Client: What is the target?

Consultant: An anti-sigma factor antagonist from Actinoplanes, or possibly one domain of it. The site is a largely hydrophobic face of helices and loops with polar edges. All structures and outcomes here are model predictions, untested by experiment.

Client: Here is the target sequence: MTDYFAIVPGPVEAAPDGQTTIRVRLAGSLDLGTGGELREALRRVVGEGGADRIVVDLARVNFIDSEAISALIAGYHAAEDAGVTFRLTGPAGIVQRVLTVVGLTDLID

And the starting minibinder: SRREKKREIREKLEELKSKGQLTQEDWQELKELVMEIIFIMAFGDYDPDKAAAFNASFFNPEPWFEFARRKFDPKSLNEFLQLLIDLLQ

Folding the sequences together gives this model.
């Protein structure tokens, strides 16, 4: 069976607190080189600007490897350097366990 | 055995915790221990091929090391190390 994945940046939306947010929805299995695509997508979202906050939505992600973790960390660093808030939402199962073990739980809303 | 491996990792984590401040070599060891914990705790019942494909790019210490330096002061590092020890029981 071929694993699938998707990276779907959403539009800039105003949150109730007046800040603007981009939600980047991820789906599927983040393995076998998908980390590079994730890293580039997050770099682009941060670099193109227009949002005060980036929320990476992991609700449909069923697996994450170390390369994808590195991509999330790179996205966090890029956002921090740009003054943009970086958050993760919706991890479950193995994905949540991996995020806990690598020390990323403070980023999870 | 899995039980013996957990004990070995807990002992190494306790040693790191006792240092208070970690050298670069200590941070490299911690990264390797985190990887071992992932294989033991998160992939115990999962496909071994996916566990093997959890690749060594995370072992590049610089991106994770930069994250850890920004995130962990001595107190929060101590708490993180204790959380890992507790996960291994």
């Amino acid at each position: 069976m071929t694993d699938y994945f998707a990276i779907v940046p959403g539009p800039v939306e105003a949150a109730p607190d007046g800040q603007t947010t981009i939600r980047v929805r991820l789906a599927g299995s983040l393995d076998l080189g998908t980390g590079g695509e994730l890293r580039e997508a997050l770099r682009r979202v941060v670099g193109e600007g227009g949002a005060d906050r980036i929320v990476v939505d992991l609700a449909r992600v069923n697996f994450i490897d170390s390369e994808a973790i590195s991509a999330l960390i790179a996205g966090y660093h890029a956002a921090e350097d740009a003054g943009v808030t970086f958050r993760l939402t919706g991890p479950a199962g193995i994905v949540q366990r991996v995020l806990t073990v690598v020390g990323l739980t403070d980023l999870i809303d | 055995s899995r039980r013996e491996k957990k004990r070995e990792i807990r002992e190494k984590l306790e040693e790191l915790k006792s240092k208070g401040q970690l050298t670069q070599e200590d941070w490299q060891e911690l990264k390797e221990l985190v990887m071992e914990i992932i294989f033991i705790m998160a992939f115990g019942d999962y496909d071994p091929d996916k566990a093997a494909a959890f690749n060594a790019s995370f072992f590049n210490p610089e991106p994770w090391f930069e994250f850890a330096r920004r995130k962990f002061d001595p107190k929060s590092l101590n708490e993180f190390l204790q959380l890992l020890i507790d996960l291994l029981q």

The first round puts leucine in place of the binder's Asn55 and asparagine in place of Phe80. What happens?

Consultant: It ranks far below the parent, our best design so far, and has no reliable pose. Asn55 has no steady target contact, whereas Phe80 covers the target's Val101, Val102 and Gly103. Polar asparagine probably suits that patch poorly, though either mutation could be responsible.

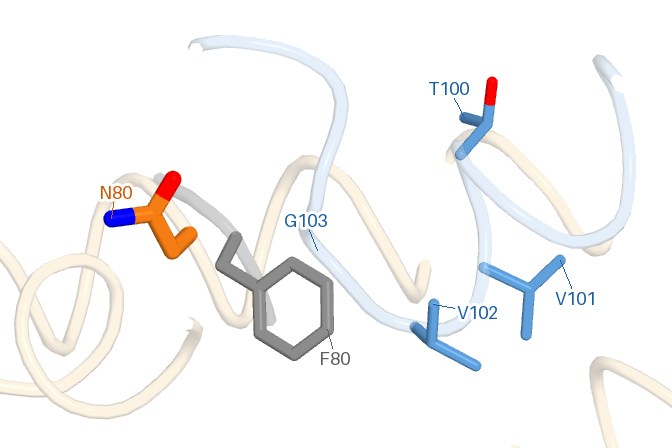
Asparagine in place of Phe80 near target Val101 to Gly103, with old side chains gray, new ones orange and target residues blue. The close-ups each come from a single predicted structure, whose polar contacts are dashed; a bond that most other predictions lack is treated as absent in the text.

Client: Leucine in place of Phe54, with tyrosine in place of Phe67?

Consultant: Computed binding goes down, and placement is uncertain. The parent's Phe54 lies against the target's Asp65, Ser66 and Val98, and Phe67 against its Ile73, Tyr76 and Leu104. Shrinking one side chain or adding a hydroxyl to the other may upset the fit.

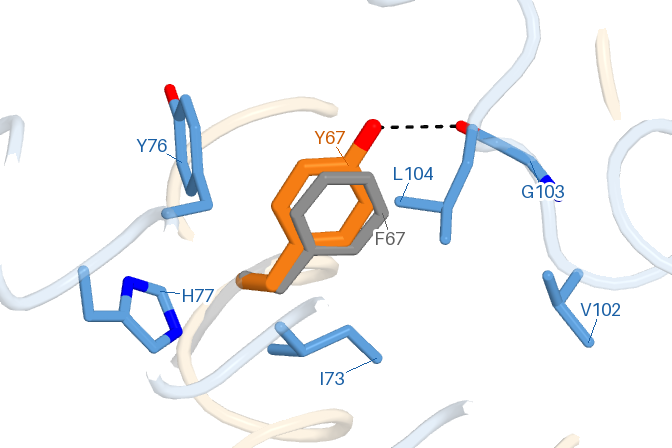
Tyrosine in place of Phe67, with target Ile73, Tyr76 and Leu104.

Client: What about valine in place of Ile38, asparagine in place of Phe54, and leucine in place of both Asn55 and Phe67?

Consultant: That is a poorer predicted binder, without a dependable pose. Both rings go, and Ile38, which meets the target's Val98 and Val101, gets shorter. Lost hydrophobic coverage is a plausible cause.

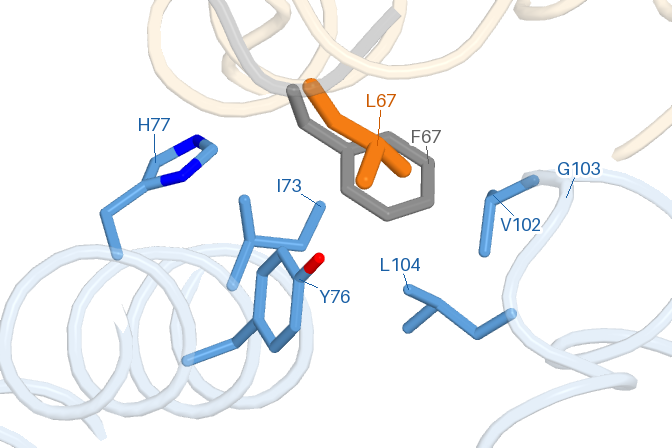
Leucine in place of Phe67, with target Ile73, Tyr76 and Leu104.

Client: Methionine in place of Ile38, and leucine in place of Ser57?

Consultant: The modelled interaction gets much weaker, leaving no clear docking position. Methionine may fit the target's valines less well than branched isoleucine, or leucine may crowd the loop where Ser57 meets target Glu67.

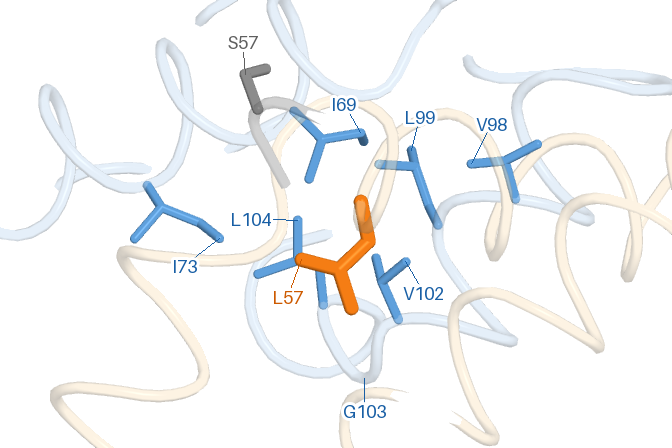
Leucine in place of Ser57, with target Ile69, Ile73 and Val102.

Client: Asparagine in place of Phe58, and methionine in place of Trp64?

Consultant: By the model, it is far less likely to bind, and its pose is unresolved. Phe58 rests on target Ser66, while Trp64 hydrogen-bonds to the backbone of target Val102. Methionine's side chain cannot donate that bond, which may matter.

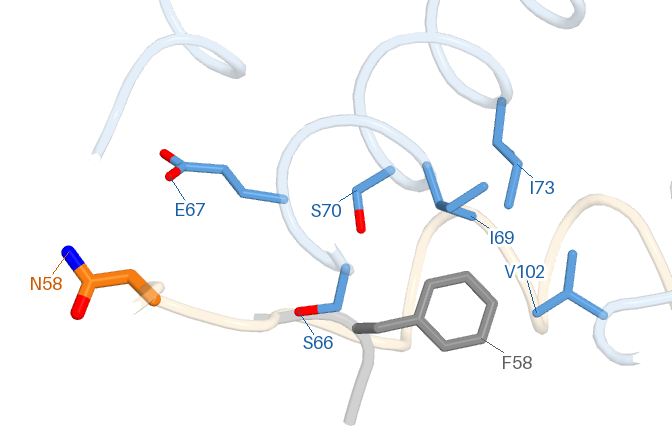
Asparagine in place of Phe58, with target Ser66, Glu67 and Ser70.

Client: Aspartate in place of Asn60, and leucine in place of Pro63?

Consultant: This ranks higher and becomes the parent. Asp60 only grazes target Ser70. Where proline made a backbone hydrogen bond to target His77, leucine packs against the target's Ser70, Ile73 and Ala74. That added packing may outweigh Arg70 losing its hydrogen bond to His77.

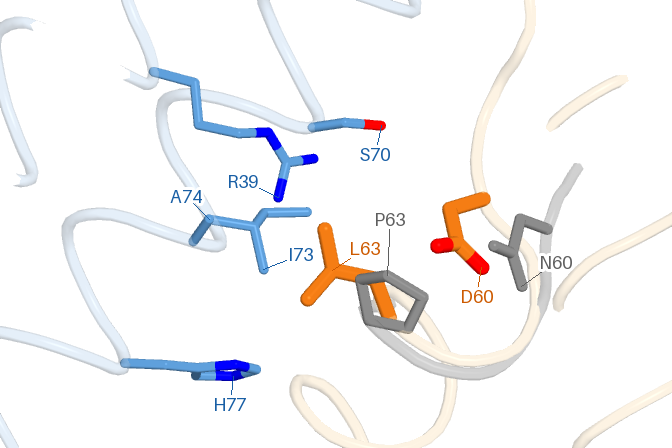
Aspartate in place of Asn60 and leucine in place of Pro63, with target Ser70, Ile73 and Ala74.

Client: Tyrosine in place of Ala53, and methionine in place of Ala68?

Consultant: Computed binding goes up, so both carry forward. Neither alanine had a steady target contact. Tyr53 now lies against the target's Asp31, Leu32 and Asp65 and hydrogen-bonds to the backbone of Leu32 and Gly33; a ring with a polar tip suits such a mixed edge. Met68 just brushes target Val102, so tyrosine seems the likelier contributor.

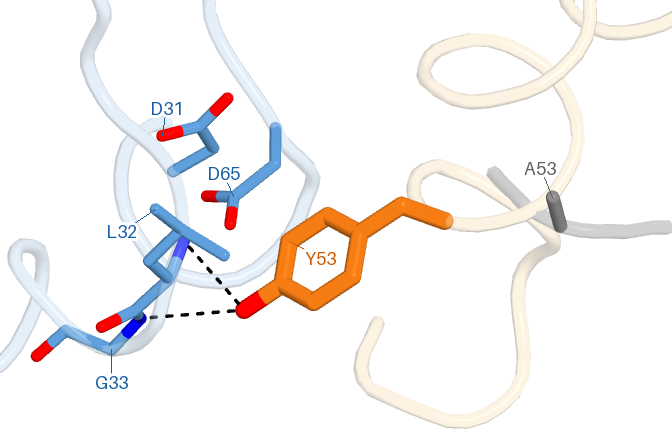
Tyrosine in place of Ala53, with target Asp31, Leu32, Gly33 and Asp65.

Client: Next, valine in place of Lys50, glutamate in place of Asp60, and leucine in place of both Phe59 and Phe67?

Consultant: The design ranks lower. Valine gives up lysine's hydrogen bond to target Ser29 and its packing on target Phe63. Leu59 moves from the target's Ser66 and Val102 to Ile69, and Leu67 keeps most of the ring's neighbours. Glu60 gains a salt bridge to target Arg39, apparently too little compensation.

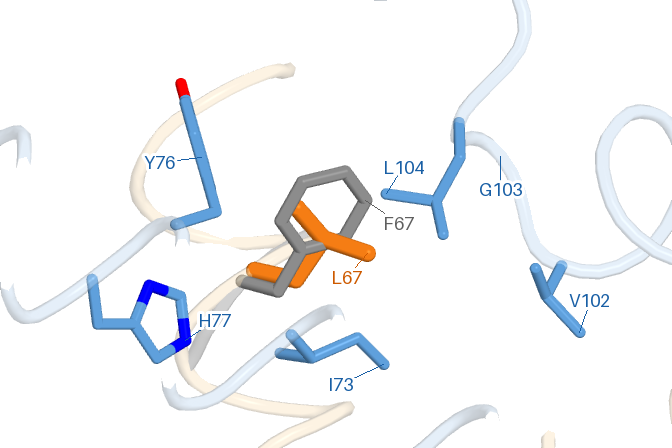
Leucine in place of Phe67, with target Ile73, Tyr76, His77 and Leu104.

Client: Histidine in place of Phe72, and alanine in place of Leu84?

Consultant: It is a much poorer predicted binder. Phe72 covers target Gly103 and Leu84 meets target Val101, but neither replacement holds a steady contact. This stretch seems to need hydrophobic bulk.

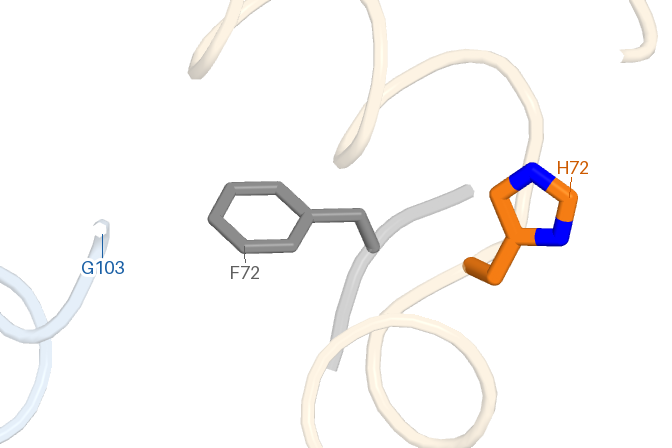
Histidine in place of Phe72, with target Gly103.

Client: Arginine in place of Lys50, and leucine in place of Phe54?

Consultant: The ranking is about the same, so the parent stays. Arginine still packs on target Phe63, and trades the hydrogen bond to Ser29 for one to the target's Asn62 backbone. Leucine leaves the target's Ile64 to Ser66 and Ile69, keeps Val98, and gains Phe63 and Ile94. These look like even exchanges.

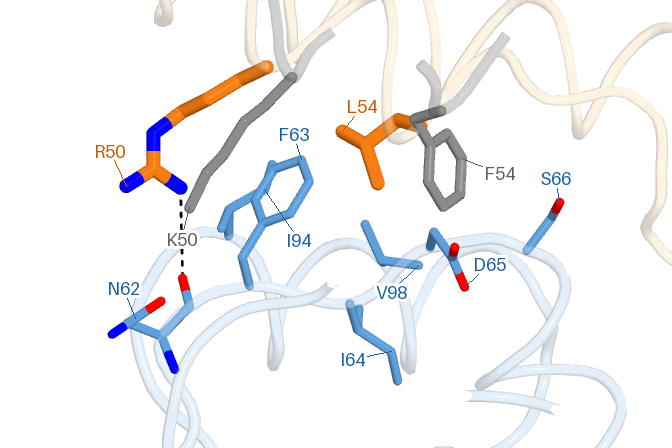
Arginine in place of Lys50 and leucine in place of Phe54, with target Asn62 to Ser66, Ile94 and Val98.

Client: Histidine in place of Val34, aspartate in place of Met41, leucine in place of Ala42, and tryptophan in place of Leu84?

Consultant: Computed binding drops sharply, and no convincing pose emerges. The parent's Val34 and Leu84 both meet target Val101, Ala42 meets Ile94, and Met41 skims Arg97. Bulky rings and a new charge may disrupt this mostly hydrophobic surface, but their effects cannot be separated.

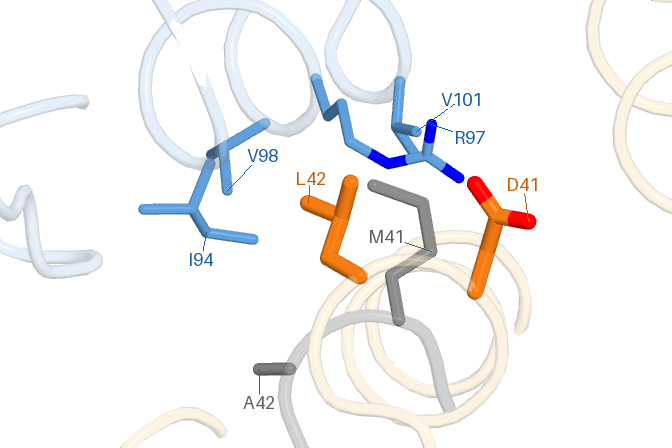
Aspartate in place of Met41 and leucine in place of Ala42, with target Ile94, Arg97 and Val98.

Client: Glycine in place of Tyr46, and methionine in place of Phe54?

Consultant: Predicted binding is essentially unchanged, and neither is kept. Position 46 has no steady target contact either way. Methionine loses the ring's packing on the target's Ile64 to Ser66, Ile69 and Val98; the contacts do not explain why that costs so little.

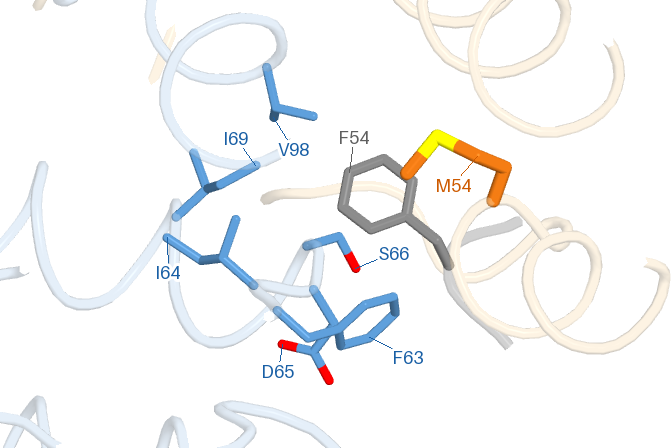
Methionine in place of Phe54, with target Ile64 to Ser66, Ile69 and Val98.

Client: Proline in place of Phe54, and aspartate in place of Trp64?

Consultant: It ranks far lower, with no trustworthy placement. Proline may distort its helix, while aspartate cannot supply tryptophan's hydrogen bond to the backbone of target Val102 and puts charge near a greasy surface.

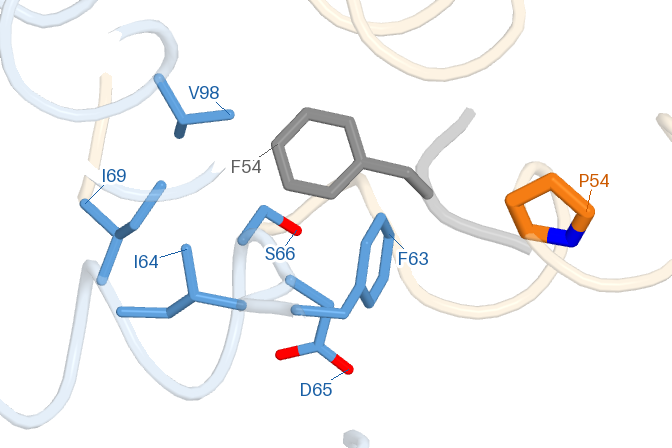
Proline in place of Phe54, with target Asp65, Ser66 and Val98.

Client: Threonine in place of Phe58, and histidine in place of Lys71?

Consultant: The modelled interaction gets stronger, giving a new parent. Threonine, like the ring before it, only lightly touches the target around Ser66 and Ser70. His71 keeps lysine's packing on target Asp106 and adds a hydrogen bond, while Trp64 gains target Ile73. Those gains may offset the contacts Tyr53 and Phe59 lose.

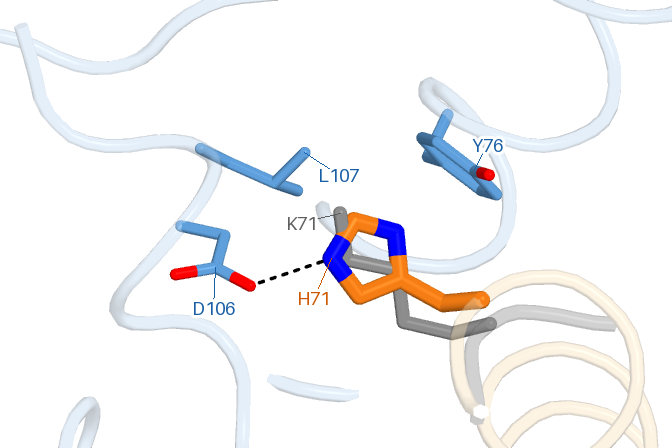
Histidine in place of Lys71, with target Tyr76, Asp106 and Leu107.

Client: Leucine in place of both Ala42 and Phe59, methionine in place of Phe54, and alanine in place of Leu63?

Consultant: This is a better predicted binder, and all four carry forward. Leu42 extends alanine's contact with target Ile94 to Phe63, and Met41 gains the target's Ile94 and Val98. Met54 touches the target's Phe63, Asp65 and Ser66, leaving Ile69 and Val98. Leu59 keeps target Ile69, and Ala63 sheds leucine's packing but retains a backbone hydrogen bond to target His77. Repacking around Phe63 and Ile94 may explain the gain, though no mutation is isolated.

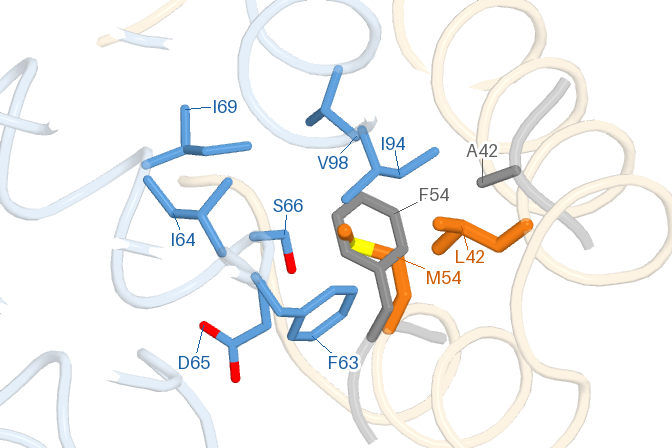
Leucine in place of Ala42 and methionine in place of Phe54, with target Phe63, Asp65, Ser66 and Ile94.

Client: Lysine in place of Glu66, and tyrosine in place of Phe80?

Consultant: It ranks about level, so the parent stands. Either charge at position 66 packs on target His77. Tyrosine keeps the ring's contacts with the target's Val101 and Gly103, adding Val102 and a hydrogen bond to Val101's backbone, for no evident net gain.

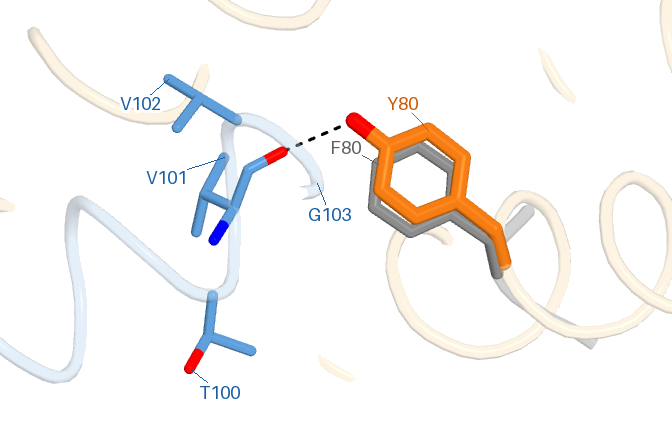
Tyrosine in place of Phe80, with target Thr100 to Gly103.

Client: Which design is best overall?

Consultant: The one from round fifteen, which ranks far above the start and has a confidently predicted interface: SRREKKREIREKLEELKSKGQLTQEDWQELKELVMEIIFIMLFGDYDPDKAAYMNASTLDPEAWFEFMRRHFDPKSLNEFLQLLIDLLQ

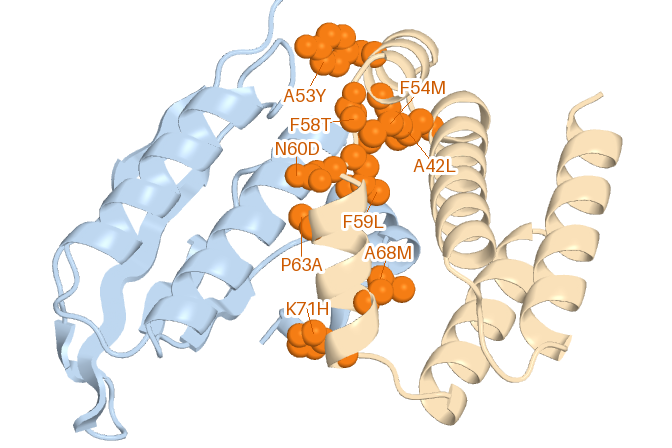
The final complex, with the target pale blue, the binder pale orange and side chains differing from the start as orange spheres.

Client: So what does this target want?

Consultant: The predictions favor hydrophobic coverage, with the binder's Val34, Ile37, Ile38, Phe72, Leu84 and an aromatic at 80 over the target's Val98 to Gly103. Met41 and Leu42 cover target Ile94, while Trp64 and Phe67 meet the target's Ile73, Tyr76 and Leu104. Position 54 can take phenylalanine, leucine or methionine, depending on context.

At the edges, they favor a long basic residue at 50, Tyr53 by target Leu32, small polar residues at 57 and 58 by target Ser66, and His71 by target Tyr76. The binder's Asp45 and Arg70 pair with the target's Arg97 and Glu80.

Avoid stripping bulk from the Val101 patch, adding charge to the hydrophobic face, replacing Trp64 or Phe67, or putting proline at 54. Since mutations always came in groups, each preference remains an inference.